The target is a GCN5-related N-acetyltransferase from Pseudomonadota.

Target sequence: MMDLTITKAAVADAREAVRLIALADEDAVMAISGQATLADALARYEQDFARTDVYFGYENVIVARKGALVVGCILSFKGTDEDRYAALDSQGGEFPRESDDDEIYIDSLAVDPDHRGGGIAKQLVRAVIGQAAAQGFTKVSLLADVSKPHLGKLYRSMGFVEVKRMRYLNDEYEKLVFDMTQANTPQGYAT

Starting binder sequence: MRVRYRDRLTAREVRILSRIRRAGAREQAKAYLREWALERFGVDVPDFDWRIFFRDGRTYAEIY

Here is the predicted structure of the unmutated complex.
């Protein structure tokens, strides 16, 4: 039985990490890459994974491994970096922030389907919470699609709470926040 | 005189455009909005400027 290892991603993890990010949201990967096929989109994302000026670059990724096999990844960034990633490409003035400056924001979480049910997702989220604490942040946040209730259930089971809800036409998202300054934080995290 | 096409974005559309912005993918933002205009208004506008703005708790896109 291979032990689970949680590490920061290296550039060499590009192919596996990008595959997992696409499992989380293929439509987003297609739109961002501008490619006609998924294969070409993945190839473009793989090339860009080494960059430090895009939000999905390797420095923002933590991976879960069983031996050499990458079985999960989590993509997160400092809320203070959100505007920097926009590369000053603002047309028309206002574009709503997804993150606040006092938090680490989780953009994506993916676990290989063949490895689900073993707590890998929770371990990846715990790693982000630990990273946030080490960097002096007291909050970790994300937006959860209400139409996928298993996501909200996962994060709530870890102590995340809804702080606001965004409803547009046929879409609804809830912002979930883990606040380390609240009582009874999980063992091993800063308080 | 140019015609302006404006409508409210869904939360999904806001999230996609936010990710395109954070990837520095300006040409992909334009391509996305071109498809959006075709779907929303039935028009194909291959050459346009655009803006995204927030008003009264809602996010809008406008192409012109």

All structures and outcomes described here are computational predictions about the binding interface, not measurements.

## Variant 1: L17V and R19G

The L17V and R19G variant is set against the starting design, our first incumbent, and its predicted binding is inferior. In the incumbent's first helix, L17 rests on target F95, while R19 forms salt bridges with target D25 and D107 and lies against I32 and Y55. The variant cannot be placed reliably on the target. Glycine removes the charged side chain and tends to loosen helices, a plausible cause, although L17V may contribute.

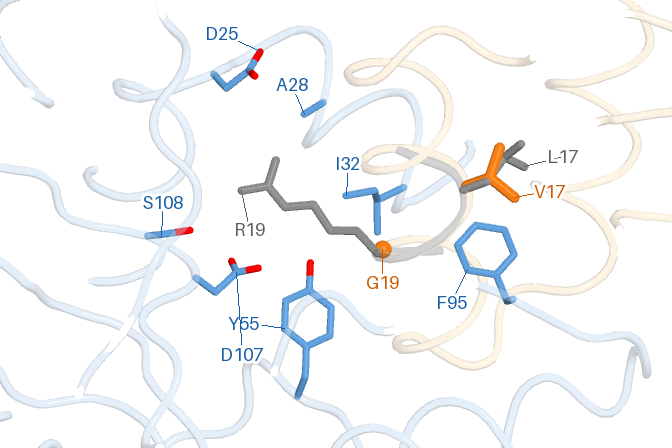
R19G and L17V near target D25, Y55, F95 and D107, with old side chains gray, new ones orange and target residues blue. The close-ups each come from a single predicted structure, whose polar contacts are dashed; the text follows the consensus of the predictions, so the two can differ.

## Variant 2: R19Y and A23M

Modelling places R19Y with A23M below the incumbent. Tyrosine cannot replace the salt bridges of binder R19, and methionine adds bulk one helical turn away, where A23 sits against target Y55. No dependable bound structure emerges, so either substitution could be responsible.

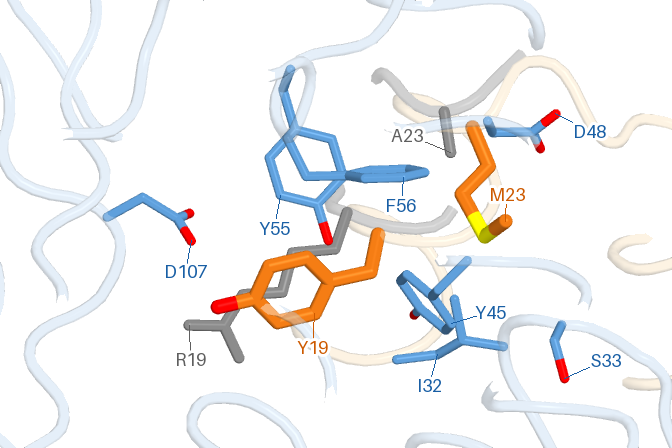
R19Y and A23M among target I32, Y55, F56 and D107.

## Variant 3: R19K

R19K is predicted to render the binder more potent, and this variant becomes the incumbent. Lysine keeps the salt bridges to target D25 and D107 and the contact with Y55, so its positive charge still suits this acidic site. It gives up arginine's contact with target I32 and hydrogen bond to the D107 backbone, and binder R8, R22 and Q28 also lose hydrogen bonds. These contacts do not explain the improvement.

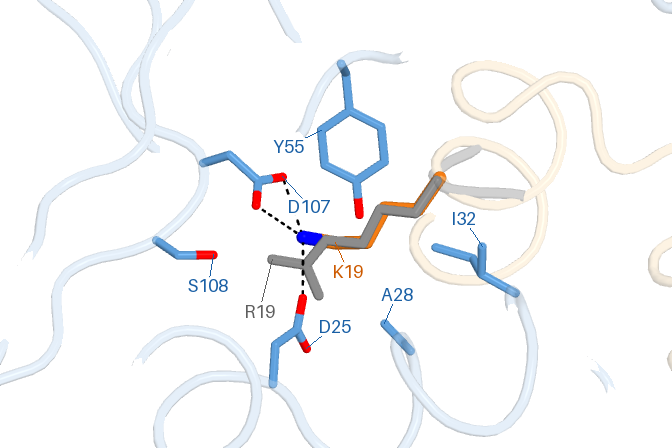
R19K beside target D25, I32, Y55 and D107.

## Variant 4: K19Y and R21W

For K19Y with R21W, the direction of predicted binding is steeply downward. In the incumbent, K19 pairs with target D25 and D107, while R21 pairs with target D89 and touches A86 and F95. Both positive charges give way to bulky neutral rings, probably a poor exchange opposite these carboxylates, but there is no trustworthy model of the complex to inspect.

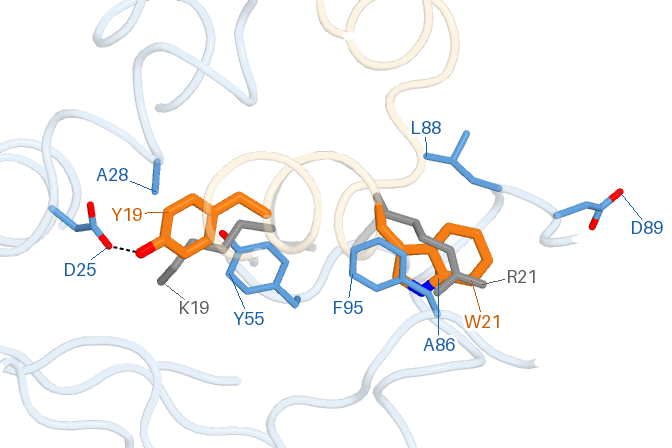
R21W and K19Y with target D25, Y55, A86, D89 and F95.

## Variant 5: L9V and T10V

Compared with the incumbent, the L9V and T10V variant has far inferior predicted binding. In the loop before the binder's first helix, L9 only grazes target Y168, whereas T10 contacts target L169 and hydrogen-bonds to D171. Valine resembles threonine in shape but lacks its hydroxyl. Lost hydrogen bonding or an altered loop shape could explain why the variant finds no settled position.

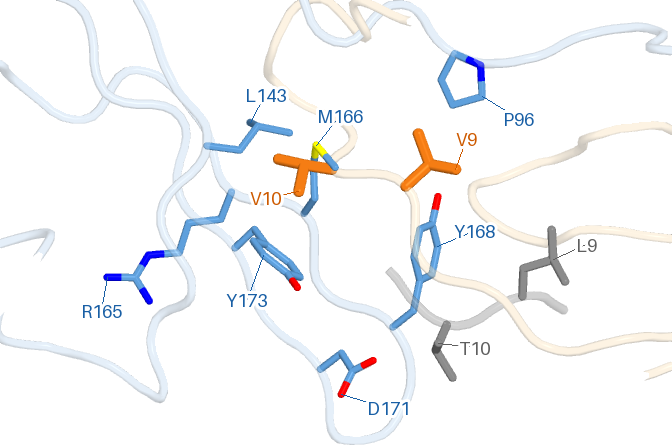
T10V and L9V, laid onto the earlier design's pose, near target M166, Y168, D171 and Y173.

## Variant 6: K19Y

Modelling of K19Y alone places it far below the incumbent. Tyrosine lacks the charge that pairs binder K19 with target D25 and D107, and its rigid ring may fit badly where a flexible chain lay. The binding geometry is again uncertain. This substitution is enough to cause a drop like that of variant 4, which leaves the effect of R21W unknown.

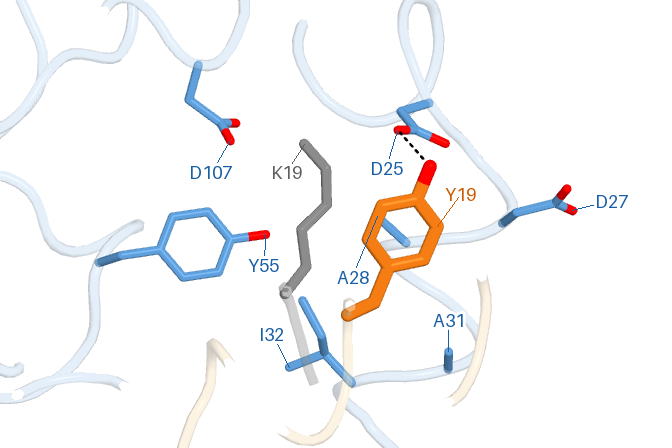
K19Y surrounded by target D25, A28, I32, Y55 and D107.

## Variant 7: K19I and R22K

K19I with R22K renders the binder neither more nor less potent in the prediction, so the incumbent stays. Binder I19 trades salt bridges for nonpolar contact with target A28 and I32. Further along the helix, K22 keeps arginine's bridges to target E98 and D107, but loses the bridge to E82 and the packing against F77 and Y85. The whole binder also shifts. Charge at position 19 thus appears dispensable in this setting, suggesting that tyrosine's problem is partly its shape.

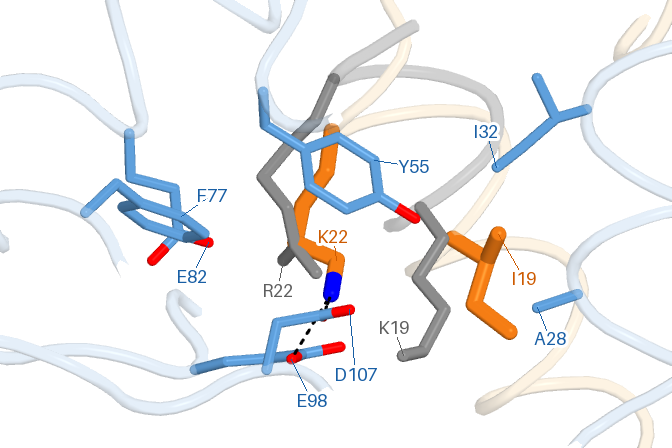
R22K and K19I with target A28, I32, Y55, E82, E98 and D107.

## Variant 8: R15M and I52W

For R15M with I52W, predicted binding moves in neither direction, and the pair is not kept. In the binder's first helix, M15 preserves packing against target L143 and Y173 but forfeits the salt bridge to E98 and the hydrogen bond to Y105. On the second strand, W52 still touches target F95 and exchanges a backbone hydrogen bond with E94 for a hydrogen bond to D89. Gains and losses may cancel.

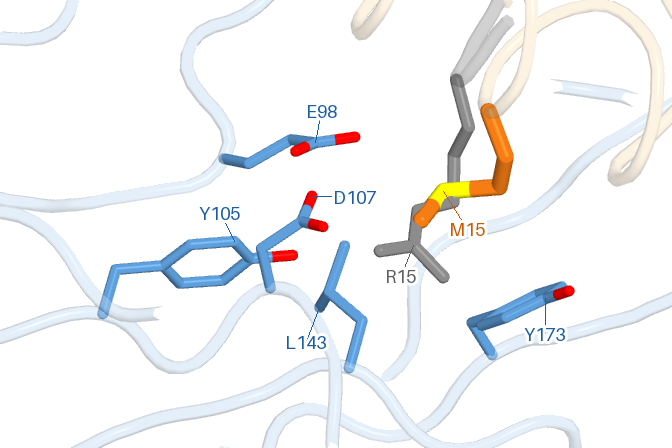
R15M near target E98, Y105, L143 and Y173.

## Variant 9: Q28Y

The Q28Y variant is set against the incumbent, and its modelled binding is inferior. Q28, in the binder's second helix, only brushes target residues A31 to G34. Tyrosine lies more firmly against target I32, S33 and G34 and hydrogen-bonds to R44. Elsewhere, binder R21 loses its salt bridge to target D89, which may be part of the cost. More local contact need not improve the whole interface.

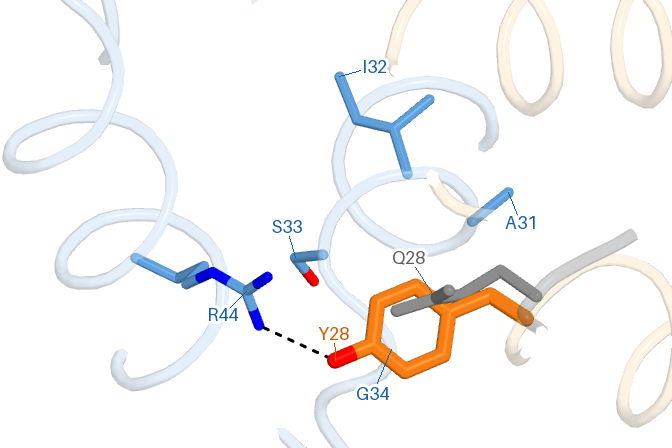
Q28Y beside target I32, S33, G34 and R44.

## Variant 10: S18N and F54V

Modelling places S18N with F54V above the incumbent, and both substitutions are carried forward. In the first helix, S18 simply rests against target F95. Asparagine keeps that contact, and its longer, amide-bearing side chain adds hydrogen bonds to target E98 and the P96 backbone. On the binder's second strand, V54 touches target P96, whereas F54 engaged E94. Both changes plausibly improve the fit to the same target loop, but neither is tested alone.

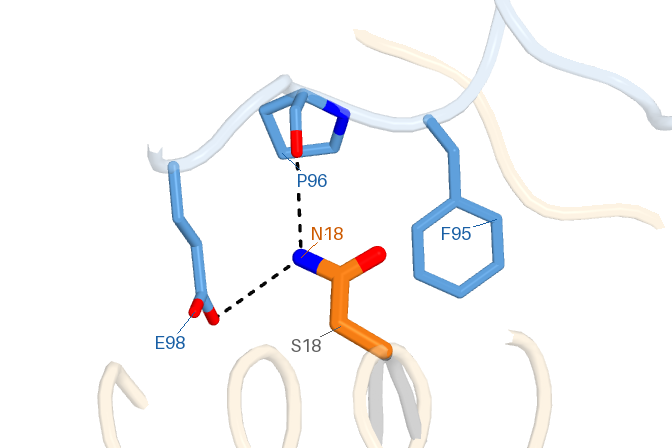
S18N with target F95, P96 and E98.

## Variant 11: K19R and I52L

K19R with I52L is predicted to render the binder more potent, giving a new incumbent. Binder R19 retains the salt bridges to target D25 and D107 and regains the hydrogen bond to the D107 backbone. Where I52 leaned on target F95, L52 contacts P96 and forms backbone hydrogen bonds with G92 and E94. Elsewhere, binder R12 swaps target D25 for D145. Since lysine outranks arginine in variant 3, the gain may come from L52 or from the changed surroundings of position 19.

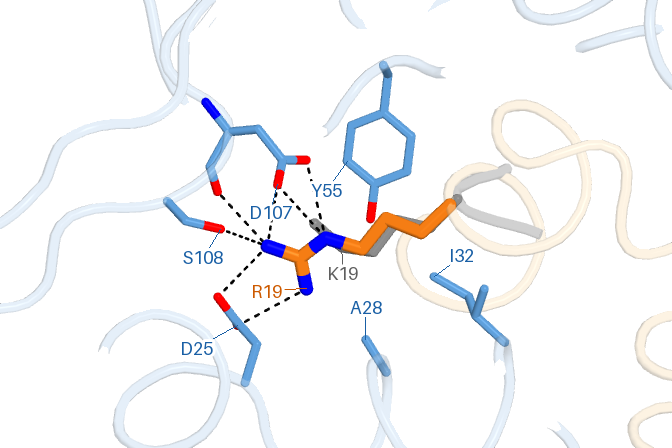
K19R among target D25, A28, Y55 and D107.

## Variant 12: R12Y

For R12Y, the direction of computed binding is sharply downward. Near the start of the binder's first helix, R12 forms salt bridges with target D145 and D171 and lies against Y173. Tyrosine keeps the backbone hydrogen bond to target D171 but turns to D27, hydrogen-bonding there instead. A neutral side chain is apparently a poor replacement for a positive charge between these carboxylates.

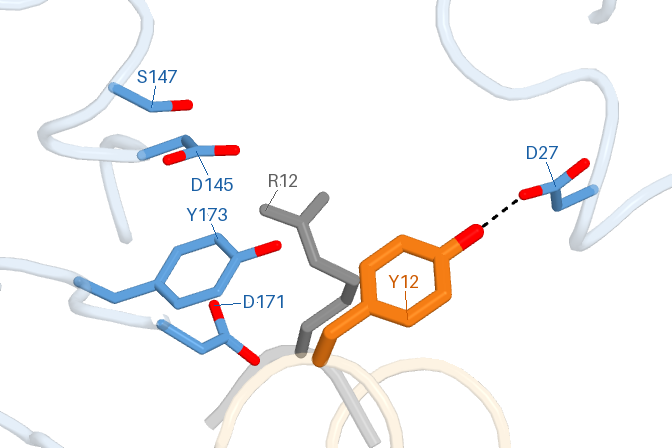
R12Y near target D27, D145, D171 and Y173.

## Variant 13: T10R and L52K

Set against the incumbent, the T10R and L52K variant shows far inferior predicted binding. Binder T10 nestles against target Y168, L169 and D171, whereas the much longer arginine finds no lasting partner. Binder K52 retains the backbone bonds to target G92 and E94 and moves its packing from P96 to F95. The lost contacts at position 10 seem the likelier cause, although the substitutions are not separated.

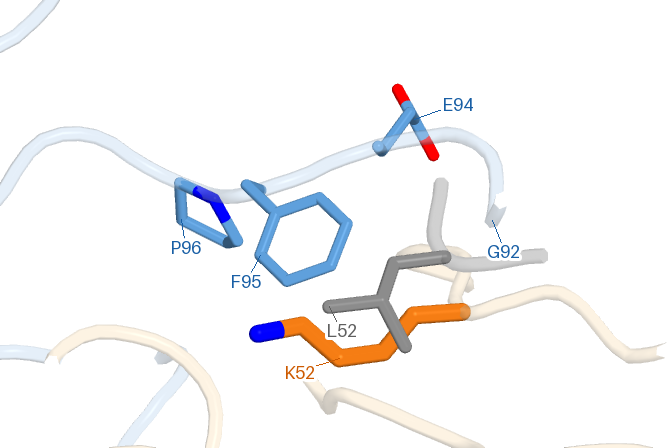
L52K alongside target G92, E94, F95 and P96.

## Variant 14: R12H and R22E

Modelling of R12H with R22E places the variant far below the incumbent. Binder R22 ordinarily pairs with target E82, E98 and D107 amid the rings of Y55, F77, Y85 and F95. Glutamate would probably be repelled there, while a mostly neutral histidine is unlikely to sustain the bridges from binder R12 to target D145 and D171. The prediction yields no convincing bound arrangement.

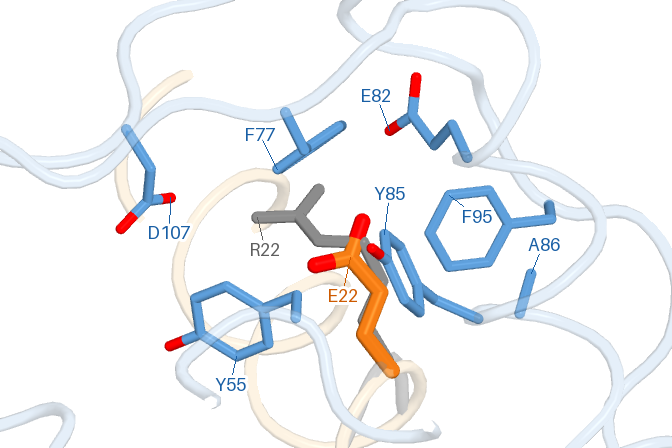
R22E, laid onto the earlier design's pose, among target Y55, F77, E82, Y85 and D107.

## Variant 15: R26V

R26V leaves the binder's expected potency about the same, and it is not adopted. In the second helix, both arginine and valine touch target D89. R26 makes no salt bridge in this incumbent, which may be why removing its charge matters little.

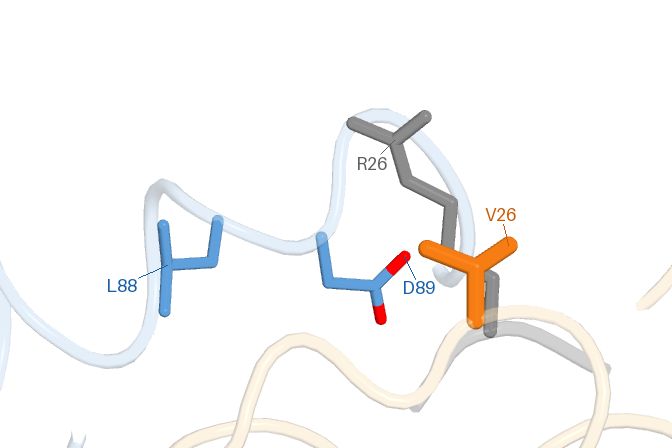
R26V next to target L88 and D89.

## Variant 16: R12Q and F53Y

For R12Q with F53Y, predicted binding heads steeply downward. Like tyrosine before it, binder Q12 hydrogen-bonds to target D27 and lacks the salt bridges to D145 and D171. On the second strand, Y53 makes fuller contact with target E94 than F53 does. The parallel with R12Y points to the lost charge, though F53Y may also play a part.

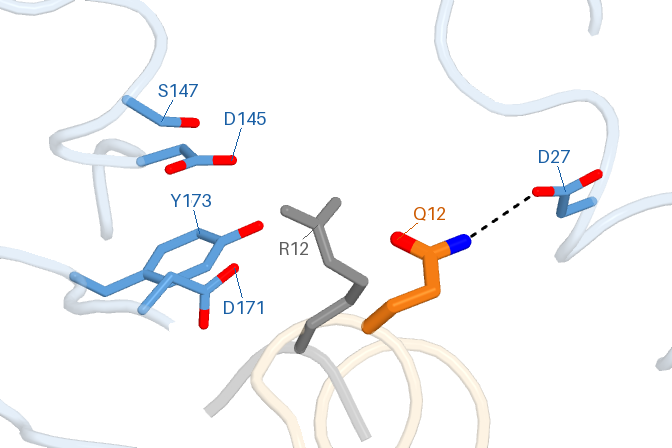
R12Q with target D27, D145, D171 and Y173.

## Variant 17: I16M

The I16M variant is compared with the incumbent, and its predicted binding is indistinguishable, so isoleucine stays. In the first helix, I16 touches target D27, and methionine reaches A28 as well. Elsewhere, binder D7 loses its hydrogen bond to target Y168. Position 16 seems to accept either nonpolar shape.

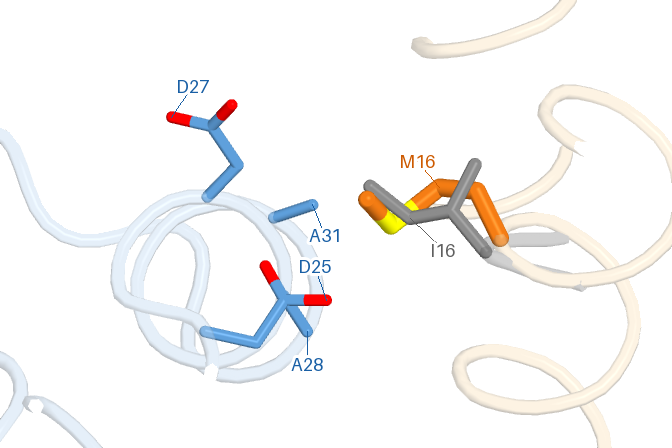
I16M near target D25, D27, A28 and A31.

## Variant 18: A23G and R40Y

Modelling places A23G with R40Y below the incumbent. Binder A23 fits against target I32 and F56, whereas glycine, lacking the methyl group, only skims the surface and may destabilize the first helix. In the second helix, R40 lightly touches target Y168 and L169, and tyrosine holds no consistent contact. Binder R12 also loses its bridge to target D145. Either substitution could account for the decline.

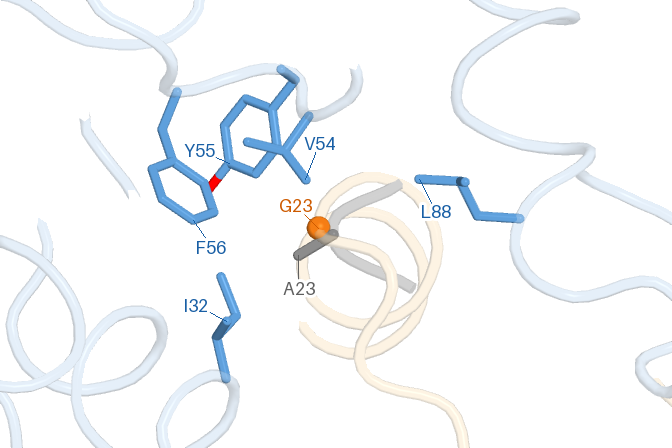
A23G beside target I32, Y55, F56 and L88.

## What this target wants from a binder

The best design overall is variant 11, predicted to bind far better than the start. It carries S18N, I52L and F54V, with position 19 back at arginine.

Final binder sequence: MRVRYRDRLTAREVRILNRIRRAGAREQAKAYLREWALERFGVDVPDFDWRLFVRDGRTYAEIY

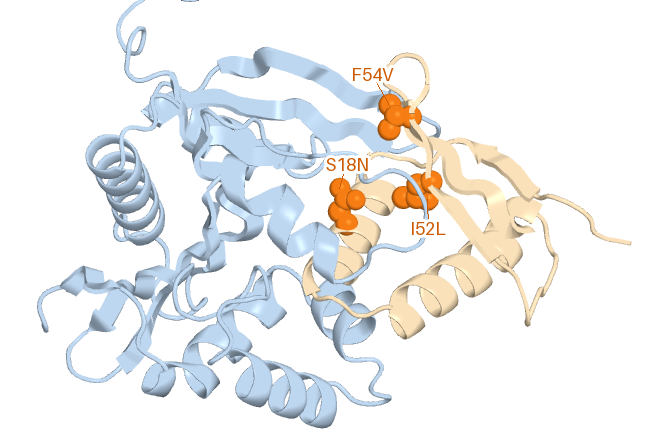
The whole final complex, with the target pale blue, the binder pale orange and the side chains that differ from the start as orange spheres.

The predictions favor a first helix that presents positive charges to the target's acidic residues. Binder R12 pairs with target D145 and D171, R19 with target D25 and D107, and R22 with target E82, E98 and D107. Arginine is preferred at position 12, while position 19 accepts arginine or lysine, and even isoleucine when position 22 is lysine. Between these charges, nonpolar binder residues A11, I16, I20 and A23 supply packing.

The target loop from G92 to E98 is best met by a combination of asparagine at binder position 18, for hydrogen bonds, and leucine and valine at 52 and 54, which flank target P96 while their backbones bond to the loop. Binder R21 adds hydrogen bonds to the same stretch. At binder position 10, the small, polar threonine is favored, although its replacements are tested only in pairs. Positions 16 and 26 show some latitude.

The predictions argue against tyrosine at binder positions 12, 19 and 28. With less certainty, because the evidence comes from paired substitutions, they also disfavor glycine at 19 or 23 and a negative charge at 22.